Scientist: One loop glutamate of the target meets side chains from both antibody chains, amid a strongly acidic site. The target is a DUF4327 family protein from an unclassified Acaryochloris, possibly just one domain of it.

Target sequence: MPQSVLHPMGKLQRQVQSLVNSHKLKPTDSLWKVGLLFPDRWSYWKQELLDFEFSMQDPIQSFLDVETWEED

Starting antibody Fv: VH: EVQLVQSGAEVKKPGDSLKISCKGSGYNFTKYSLGWVRQKPGKGLEWMGIIQVRLSITRYSPSSLGQVSISVDKSISTAYLQWSSLKASDTAMYYCARRSRDVSRSGGSSIKEYWGQGTLVTVSS VL: QSVLTQPPSVSAAPGQKVTISCSGSNSNIGGGRVSWYQQLPETAPKLLIYENNKRPSGIPDRFSGSKSGTSATLGITGLQTGDEADYYCGTKDTISAVRVFGTGTKVTVL

The predicted pose of the binder on its target:
């Protein structure tokens, strides 16, 4: 069995989903709010999200709805 | 093979409506965003807007907001750029493009961009 | 309305090196990642450089990119007649998420 780490965006997805489940974020909140709760390395994650064609004004749900991160 | 195939050239008059298309094939159309770029005659590239196909969320440049409409028909893997009333200043080449980003599990990354062939729109009285 | 500023043209003999500057702002080039595009006559743009200095597969290493502050630079070494084209820098504004292109630079091979 190959040992692999989760896709980096998948890791962020799980963390954000946990914050939604604990009511610290709403699915309708803008992605900017993730930066308020993850100030460490946010400049890196913000650039990754922008490169995946997200906007910081997009709802968190749009990020959470991504099923796969690997190229098809 | 990933392809973006655009509708054919258009010759229009001011005030006409127009809807041009960009059909994606060779990939999961709904997974990726798709953008529009125009190039007026003798001028540079200008980003017009993008659609996040999954949720049909659109984002426009300031110059395009309220001037054009971006939409998709997911059932036929096609994006559209639409004007209700063309102006002579809309004369341009219009490209659709998508970007994909693949990040390996070890953290390496690559970006690919796929561009349509362009649709020339000429608006003259 | 922000736009990235490039020189209108540069030229050199075959085999020489050219550089193309791209000037922006803190919210776009300064905080963002820069791409470069080649547009050959009557063709769609082609990605040459992404993430400031990375080349997609198939792009030769004589194309290079760098970024410092709010400016970016494309370098082309070993200039060939096939490099005669328009070149654009591009980035996404990190605040507005609006993608912006440079004004374009025509490269002429003498």
């Amino acid at each position: 069995m190959p040992q692999s780490v989760l896709h980096p965006m998948g890791k962020l997805q799980r963390q954000v989903q946990s914050l939604v489940n604990s009511h610290k974020l709403k699915p309708t909140d803008s992605l900017w709010k993730v930066g308020l709760l993850f100030p460490d390395r946010w400049s890196y994650w913000k650039q990754e999200l922008l490169d995946f064609e997200f906007s910081m004004q997009d709802p968190i749900q749009s990020f959470l709805d991504v099923e796969t991160w690997e190229e098809d | 093979e990933v392809q973006l195939v655009q509708s054919g050239a258009e010759v229009k008059k001011p005030g006409d409506s127009l809807k041009i298309s960009c059909k994606g094939s060779g990939y999961n159309f709904t997974k990726y965003s798709l953008g529009w770029v125009r190039q007026k005659p003798g001028k540079g590239l200008e980003w017009m807007g993008i659609i996040q196909v999954r949720l049909s969320i659109t984002r426009y440049s300031p110059s395009s907001l309220g001037q054009v409409s971006i939409s998709v028909d997911k059932s036929i893997s096609t994006a559209y750029l639409q004007w209700s009333s063309l102006k002579a200043s809309d004369t341009a080449m219009y490209y659709c493009a998508r970007r994909s980003r693949d990040v390996s599990r070890s953290g390496g990354s690559s970006i690919k961009e796929y561009w349509g062939q362009g649709t020339l729109v000429t608006v003259s009285s | 309305q922000s736009v990235l500023t490039q020189p209108p043209s540069v030229s050199a003999a075959p085999g020489q090196k050219v550089t193309i500057s791209c000037s922006g702002s803190n919210s776009n080039i300064g905080g963002g990642r820069v791409s470069w595009y080649q547009q050959l006559p009557e063709t769609a743009p082609k990605l040459l450089i992404y993430e400031n200095n990375k080349r997609p597969s198939g792009i030769p290493d004589r194309f290079s990119g760098s970024k410092s502050g709010t400016s970016a630079t494309l370098g082309i070494t070993g200039l060939q007649t096939g490099d005669e084209a328009d070149y654009y820098c591009g980035t996404k504004d990190t605040i507005s998420a609006v993608r912006v292109f440079g004004t374009g630079t025509k490269v002429t091979v003498l």

Colleague: That is E53. Numbering runs sequentially along each chain, with heavy-chain residues marked HC, light-chain residues LC and target residues unmarked. All structures and binding outcomes here are computer predictions, not measurements.

Scientist: With the starting design as the template, what do LC S96T and A97G in CDR-L3 do?

Colleague: Predicted binding is stronger, and this variant becomes the template. LC T96 grazes S55 and Q57, while LC G97 gives up the alanine's packing on S55. HC R59 gains a hydrogen bond to S55, and LC T94 loses one to K46. These small shifts don't clearly explain the gain.

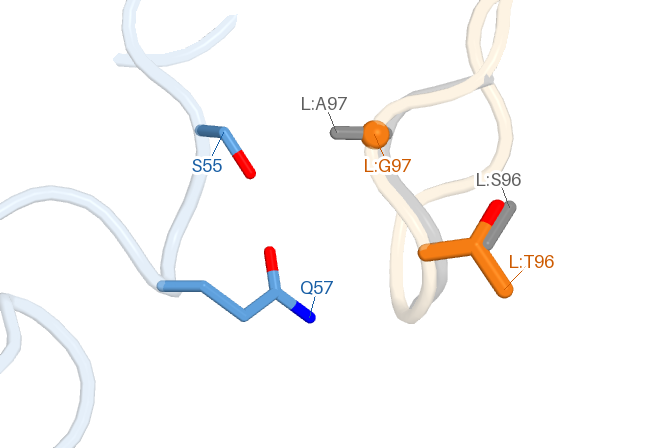
LC S96T and A97G by S55 and Q57, with old side chains gray, new ones orange and target residues blue. Dashes in these pictures mark polar contacts in a single prediction; some don't hold up in repeat predictions, and the text doesn't count them.

Scientist: What about HC L55Y with R105A?

Colleague: Predicted affinity falls sharply, and no reliable pose emerges. In the template, HC L55 in CDR-H2 rests on S62, and HC R105 in CDR-H3 contacts V5 and pairs with E70. Added bulk or lost charge could be responsible.

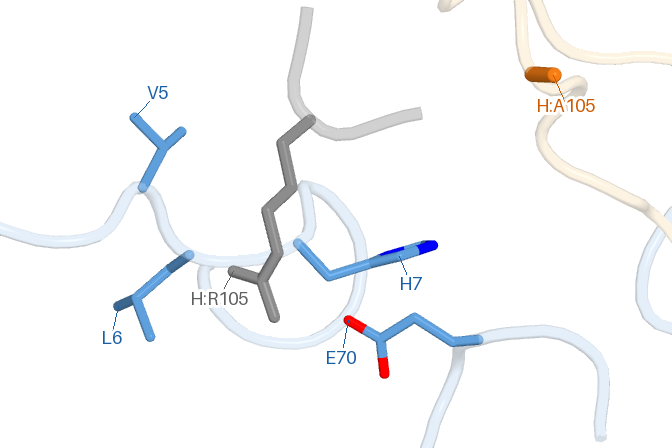
HC R105A, laid onto the template's pose, with V5, L6, H7 and E70.

Scientist: And HC Q52R with I111M?

Colleague: The modelled interaction gets stronger, so both are carried forward. In CDR-H2, the glutamine only brushes S62, whereas arginine hydrogen-bonds to the backbone of F52 and E53 and lies against F54. In CDR-H3, methionine turns a marginal contact with D51 into packing. Longer reach plausibly helps both, although LC K92 loses its salt bridge to E53.

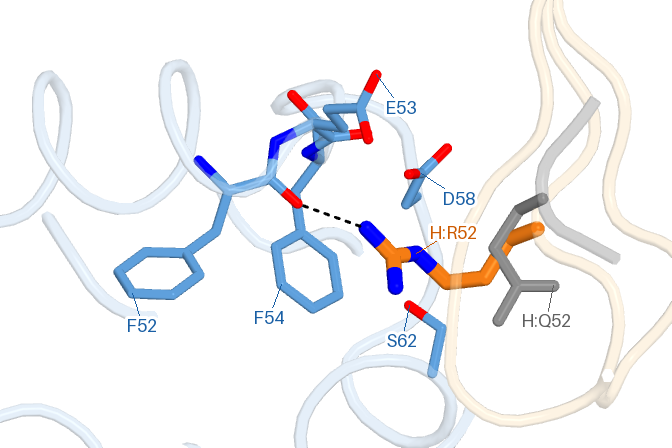
HC Q52R with F52, E53, F54, D58 and S62.

Scientist: How do HC R98L and R105K fare?

Colleague: This variant is expected to be a much weaker binder, with no dependable placement. Leucine cannot replace the salt bridge from HC R98 in CDR-H3 to E71. That is the likelier cause, since HC R105 now only skims the target and lysine keeps its charge.

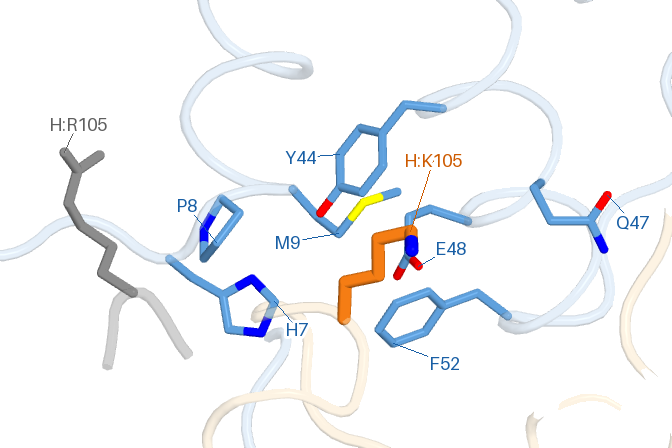
HC R105K, laid onto the template's pose, near H7, P8, Y44 and E48.

Scientist: Suppose we combine HC R52Y and L55T?

Colleague: Predicted binding is far weaker, and the pose is uncertain. Tyrosine lacks the arginine's charge and flexible reach toward F52 and E53. Threonine is shorter and more polar than the leucine lying across Q61, S62 and D65. Either could matter.

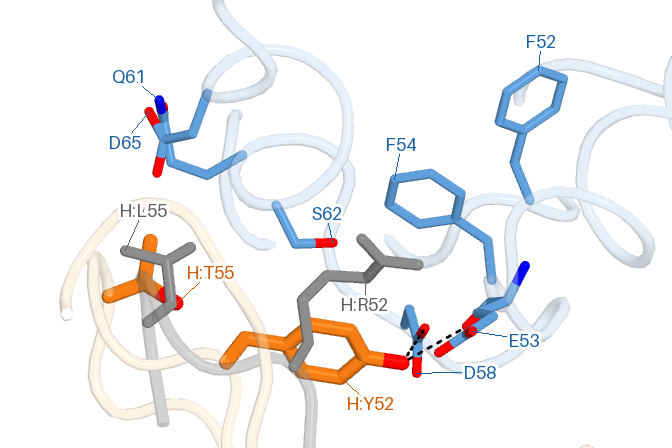
HC R52Y and L55T with F52, E53, F54, Q61, S62 and D65.

Scientist: On the other chain, LC R33N with I95L?

Colleague: Predicted affinity falls steeply, leaving no trustworthy pose. LC R33 in CDR-L1 packs on Q47 and bridges E48 and D51 on a target helix, which a short, neutral asparagine probably cannot match. LC I95 only grazes W32 and Q57, making it the lesser suspect.

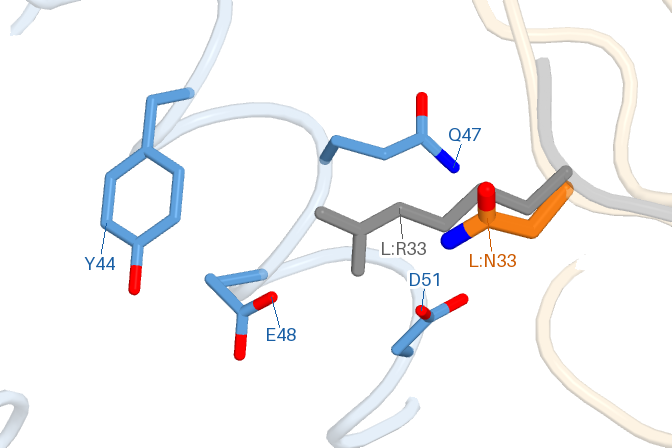
LC R33N, laid onto the template's pose, with Y44, Q47, E48 and D51.

Scientist: What happens with HC R52M and LC K92W?

Colleague: The modelled interaction gets much weaker. Methionine settles against D58 and S62, without the arginine's backbone hydrogen bonds. In CDR-L3, tryptophan packs on L50 and E53 and trades the lysine's bond to the F54 backbone for one to L50. The new packing apparently cannot offset losing two positive charges here.

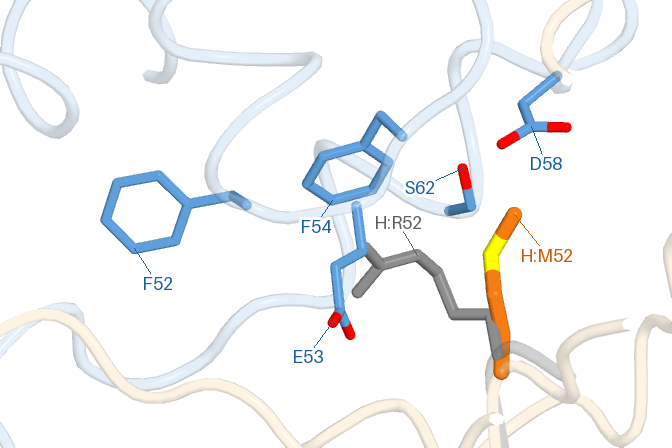
HC R52M with F52, E53, F54, D58 and S62.

Scientist: And HC R101Q with LC G31I?

Colleague: Predicted binding is much weaker, with no convincing arrangement of the complex. HC R101 in CDR-H3 pairs with E48 and packs on D51 and F52, and glutamine removes its charge. Isoleucine might also crowd Q47, which the glycine just touches.

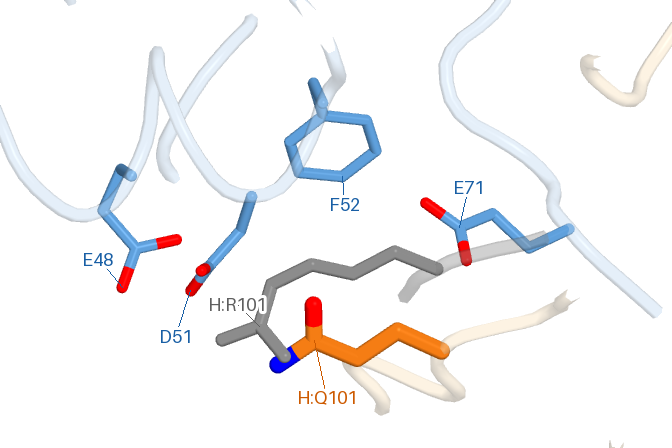
HC R101Q with E48, D51, F52 and E71.

Scientist: How about HC Y27F with R52K?

Colleague: Predicted affinity is about unchanged, so the template stays. Either ring at HC 27 in CDR-H1 hardly reaches D72. Lysine keeps the E53 backbone bond and the F54 packing, though not the bond to F52. Beside the glutamine, tyrosine and methionine results, this suggests HC 52 suits a long, positive side chain.

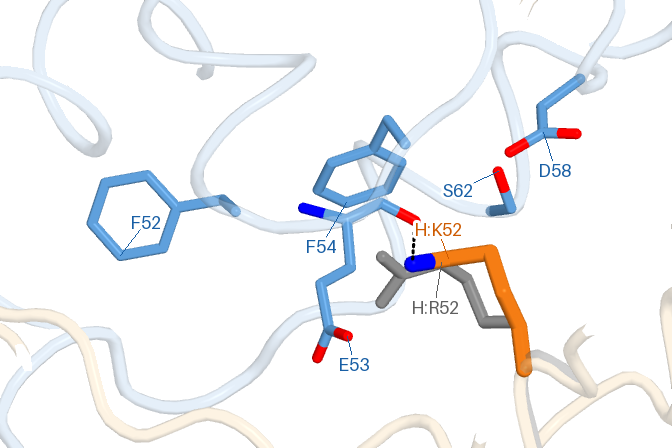
HC R52K with F52, E53, F54, D58 and S62.

Scientist: What comes of HC I57F with LC G32A?

Colleague: This is expected to be a stronger binder, and it becomes the template. In CDR-H2, the broader phenylalanine covers D58 as well as P59, and aromatic rings often sit well on proline. The CDR-L1 alanine lightly touches L50 in addition to Q47. HC R54 also gains a salt bridge to D65, and LC R33 a backbone bond to Q47. Neither mutation can take sole credit.

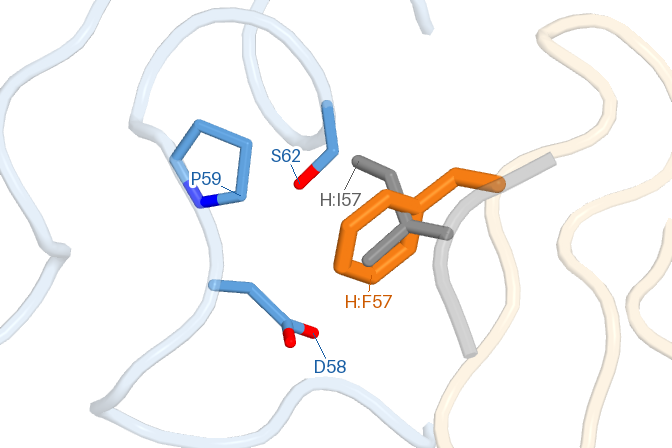
HC I57F with D58, P59 and S62.

Scientist: Then HC Y32L with R54Y?

Colleague: Predicted affinity falls a long way. In CDR-H1, leucine still packs on E71 but cannot hydrogen-bond to it as the tyrosine does. In CDR-H2, the new tyrosine rests on V66, giving up the arginine's salt bridges to D65 and E67. Packing seems a poor substitute for these polar contacts.

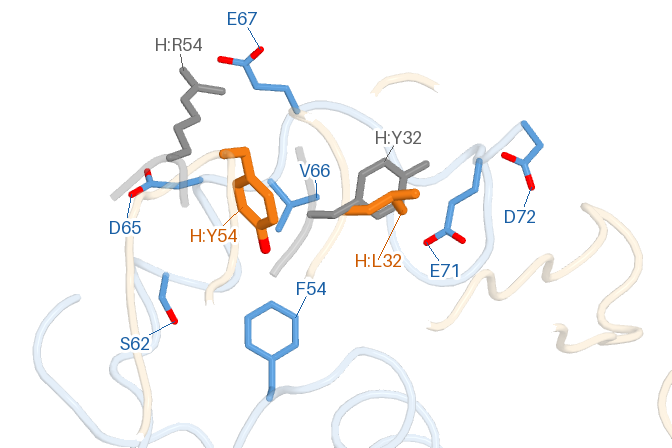
HC Y32L and R54Y with D65, V66, E67, E71 and D72.

Scientist: What do HC N28T and K31R do in CDR-H1?

Colleague: The modelled interaction stays much the same, and neither is kept. Threonine retains the backbone bond to D72 and adds one from its side chain. Arginine preserves the lysine's bond to the E70 backbone and salt bridge to D72, but packs on T68 instead of hydrogen-bonding. The exchange looks roughly even.

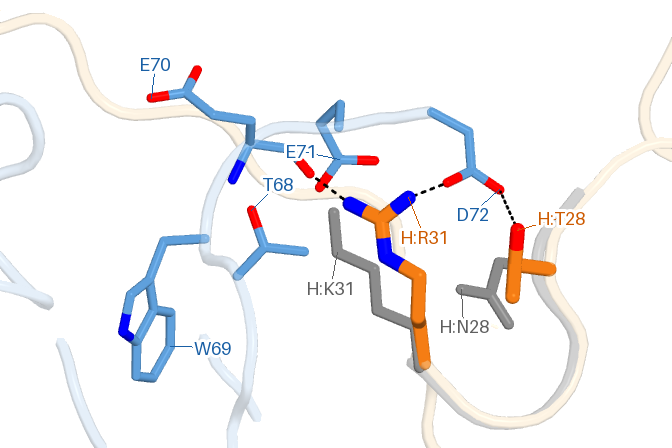
HC N28T and K31R with T68, W69, E70, E71 and D72.

Scientist: And HC R54H with R98N?

Colleague: The variant is expected to be a far weaker binder. Histidine, shorter and mostly neutral, scarcely reaches E67 and loses D65. Asparagine makes no lasting contact where HC R98 pairs with E71. Both positions appear to need charge and reach, though neither is changed alone.

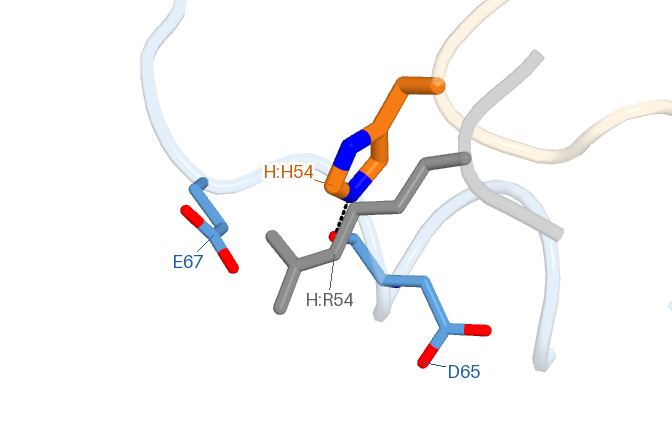
HC R54H with D65 and E67.

Scientist: What about HC Y32F with R99P?

Colleague: Predicted binding is much weaker, and the antibody shifts on the target. Phenylalanine lacks the hydroxyl that bonds to E71 and packs only on D72. Proline loses the arginine's hold on the D51 backbone and E53, and may distort CDR-H3. With the whole pose moving, blame is hard to assign.

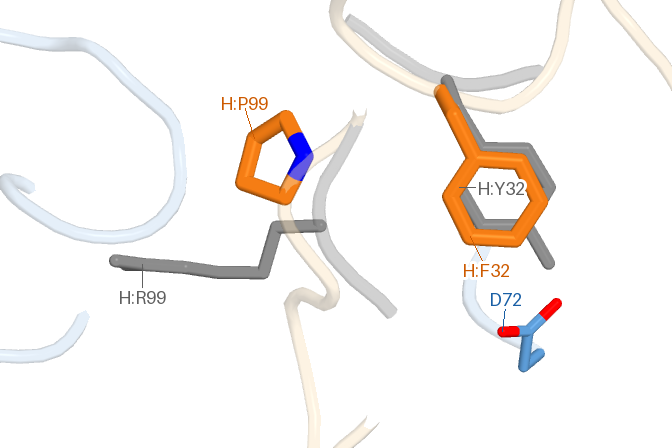
HC Y32F and R99P near D72, with the template laid onto the variant's pose.

Scientist: And HC R101S with D102S?

Colleague: The modelled interaction gets far weaker. HC S101 keeps F52 packing and a backbone bond to E71, but the salt bridges to E48 and D51 vanish. HC S102 hydrogen-bonds to those acids, leaving the aspartate's partners, H7 and E71. Neutral bonds probably cannot replace the arginine's charge, consistent with the glutamine variant.

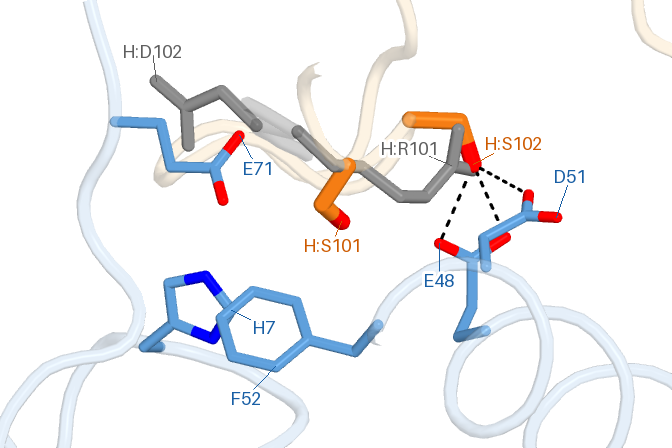
HC R101S and D102S with H7, E48, D51, F52 and E71.

Scientist: Which design comes out best overall?

Colleague: The template carrying HC Q52R, I57F and I111M with LC G32A, S96T and A97G. Its predicted binding is far stronger than the starting design's, and its modelled interface is confident.

Its sequence: VH: EVQLVQSGAEVKKPGDSLKISCKGSGYNFTKYSLGWVRQKPGKGLEWMGIIRVRLSFTRYSPSSLGQVSISVDKSISTAYLQWSSLKASDTAMYYCARRSRDVSRSGGSSMKEYWGQGTLVTVSS VL: QSVLTQPPSVSAAPGQKVTISCSGSNSNIGGARVSWYQQLPETAPKLLIYENNKRPSGIPDRFSGSKSGTSATLGITGLQTGDEADYYCGTKDTITGVRVFGTGTKVTVL

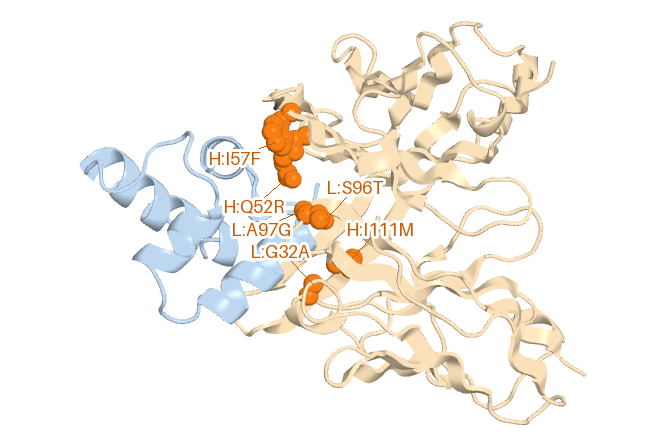
The final complex, with the target pale blue, the antibody pale orange and side chains that differ from the start as orange spheres.

Scientist: So what does this target want from a binder?

Colleague: The predictions favor long, positive side chains facing its acids: HC R101 and LC R33 at E48 and D51, HC R54 at D65 and E67, HC R98 at E71, and HC R99 by D51 and E53. Arginine or lysine serves at HC 52, against E53 and F54, and at HC 31, against D72. They also favor a hydrogen-bonding tyrosine at HC 32 and nonpolar packing from HC L55 on S62, HC F57 on P59 and HC M111 on D51.

Because the mutations come in pairs, each assignment is an inference. The clearest pattern is what to avoid: every variant that replaces an interface arginine with a neutral residue is predicted to bind far more weakly, even when new packing or hydrogen bonds appear.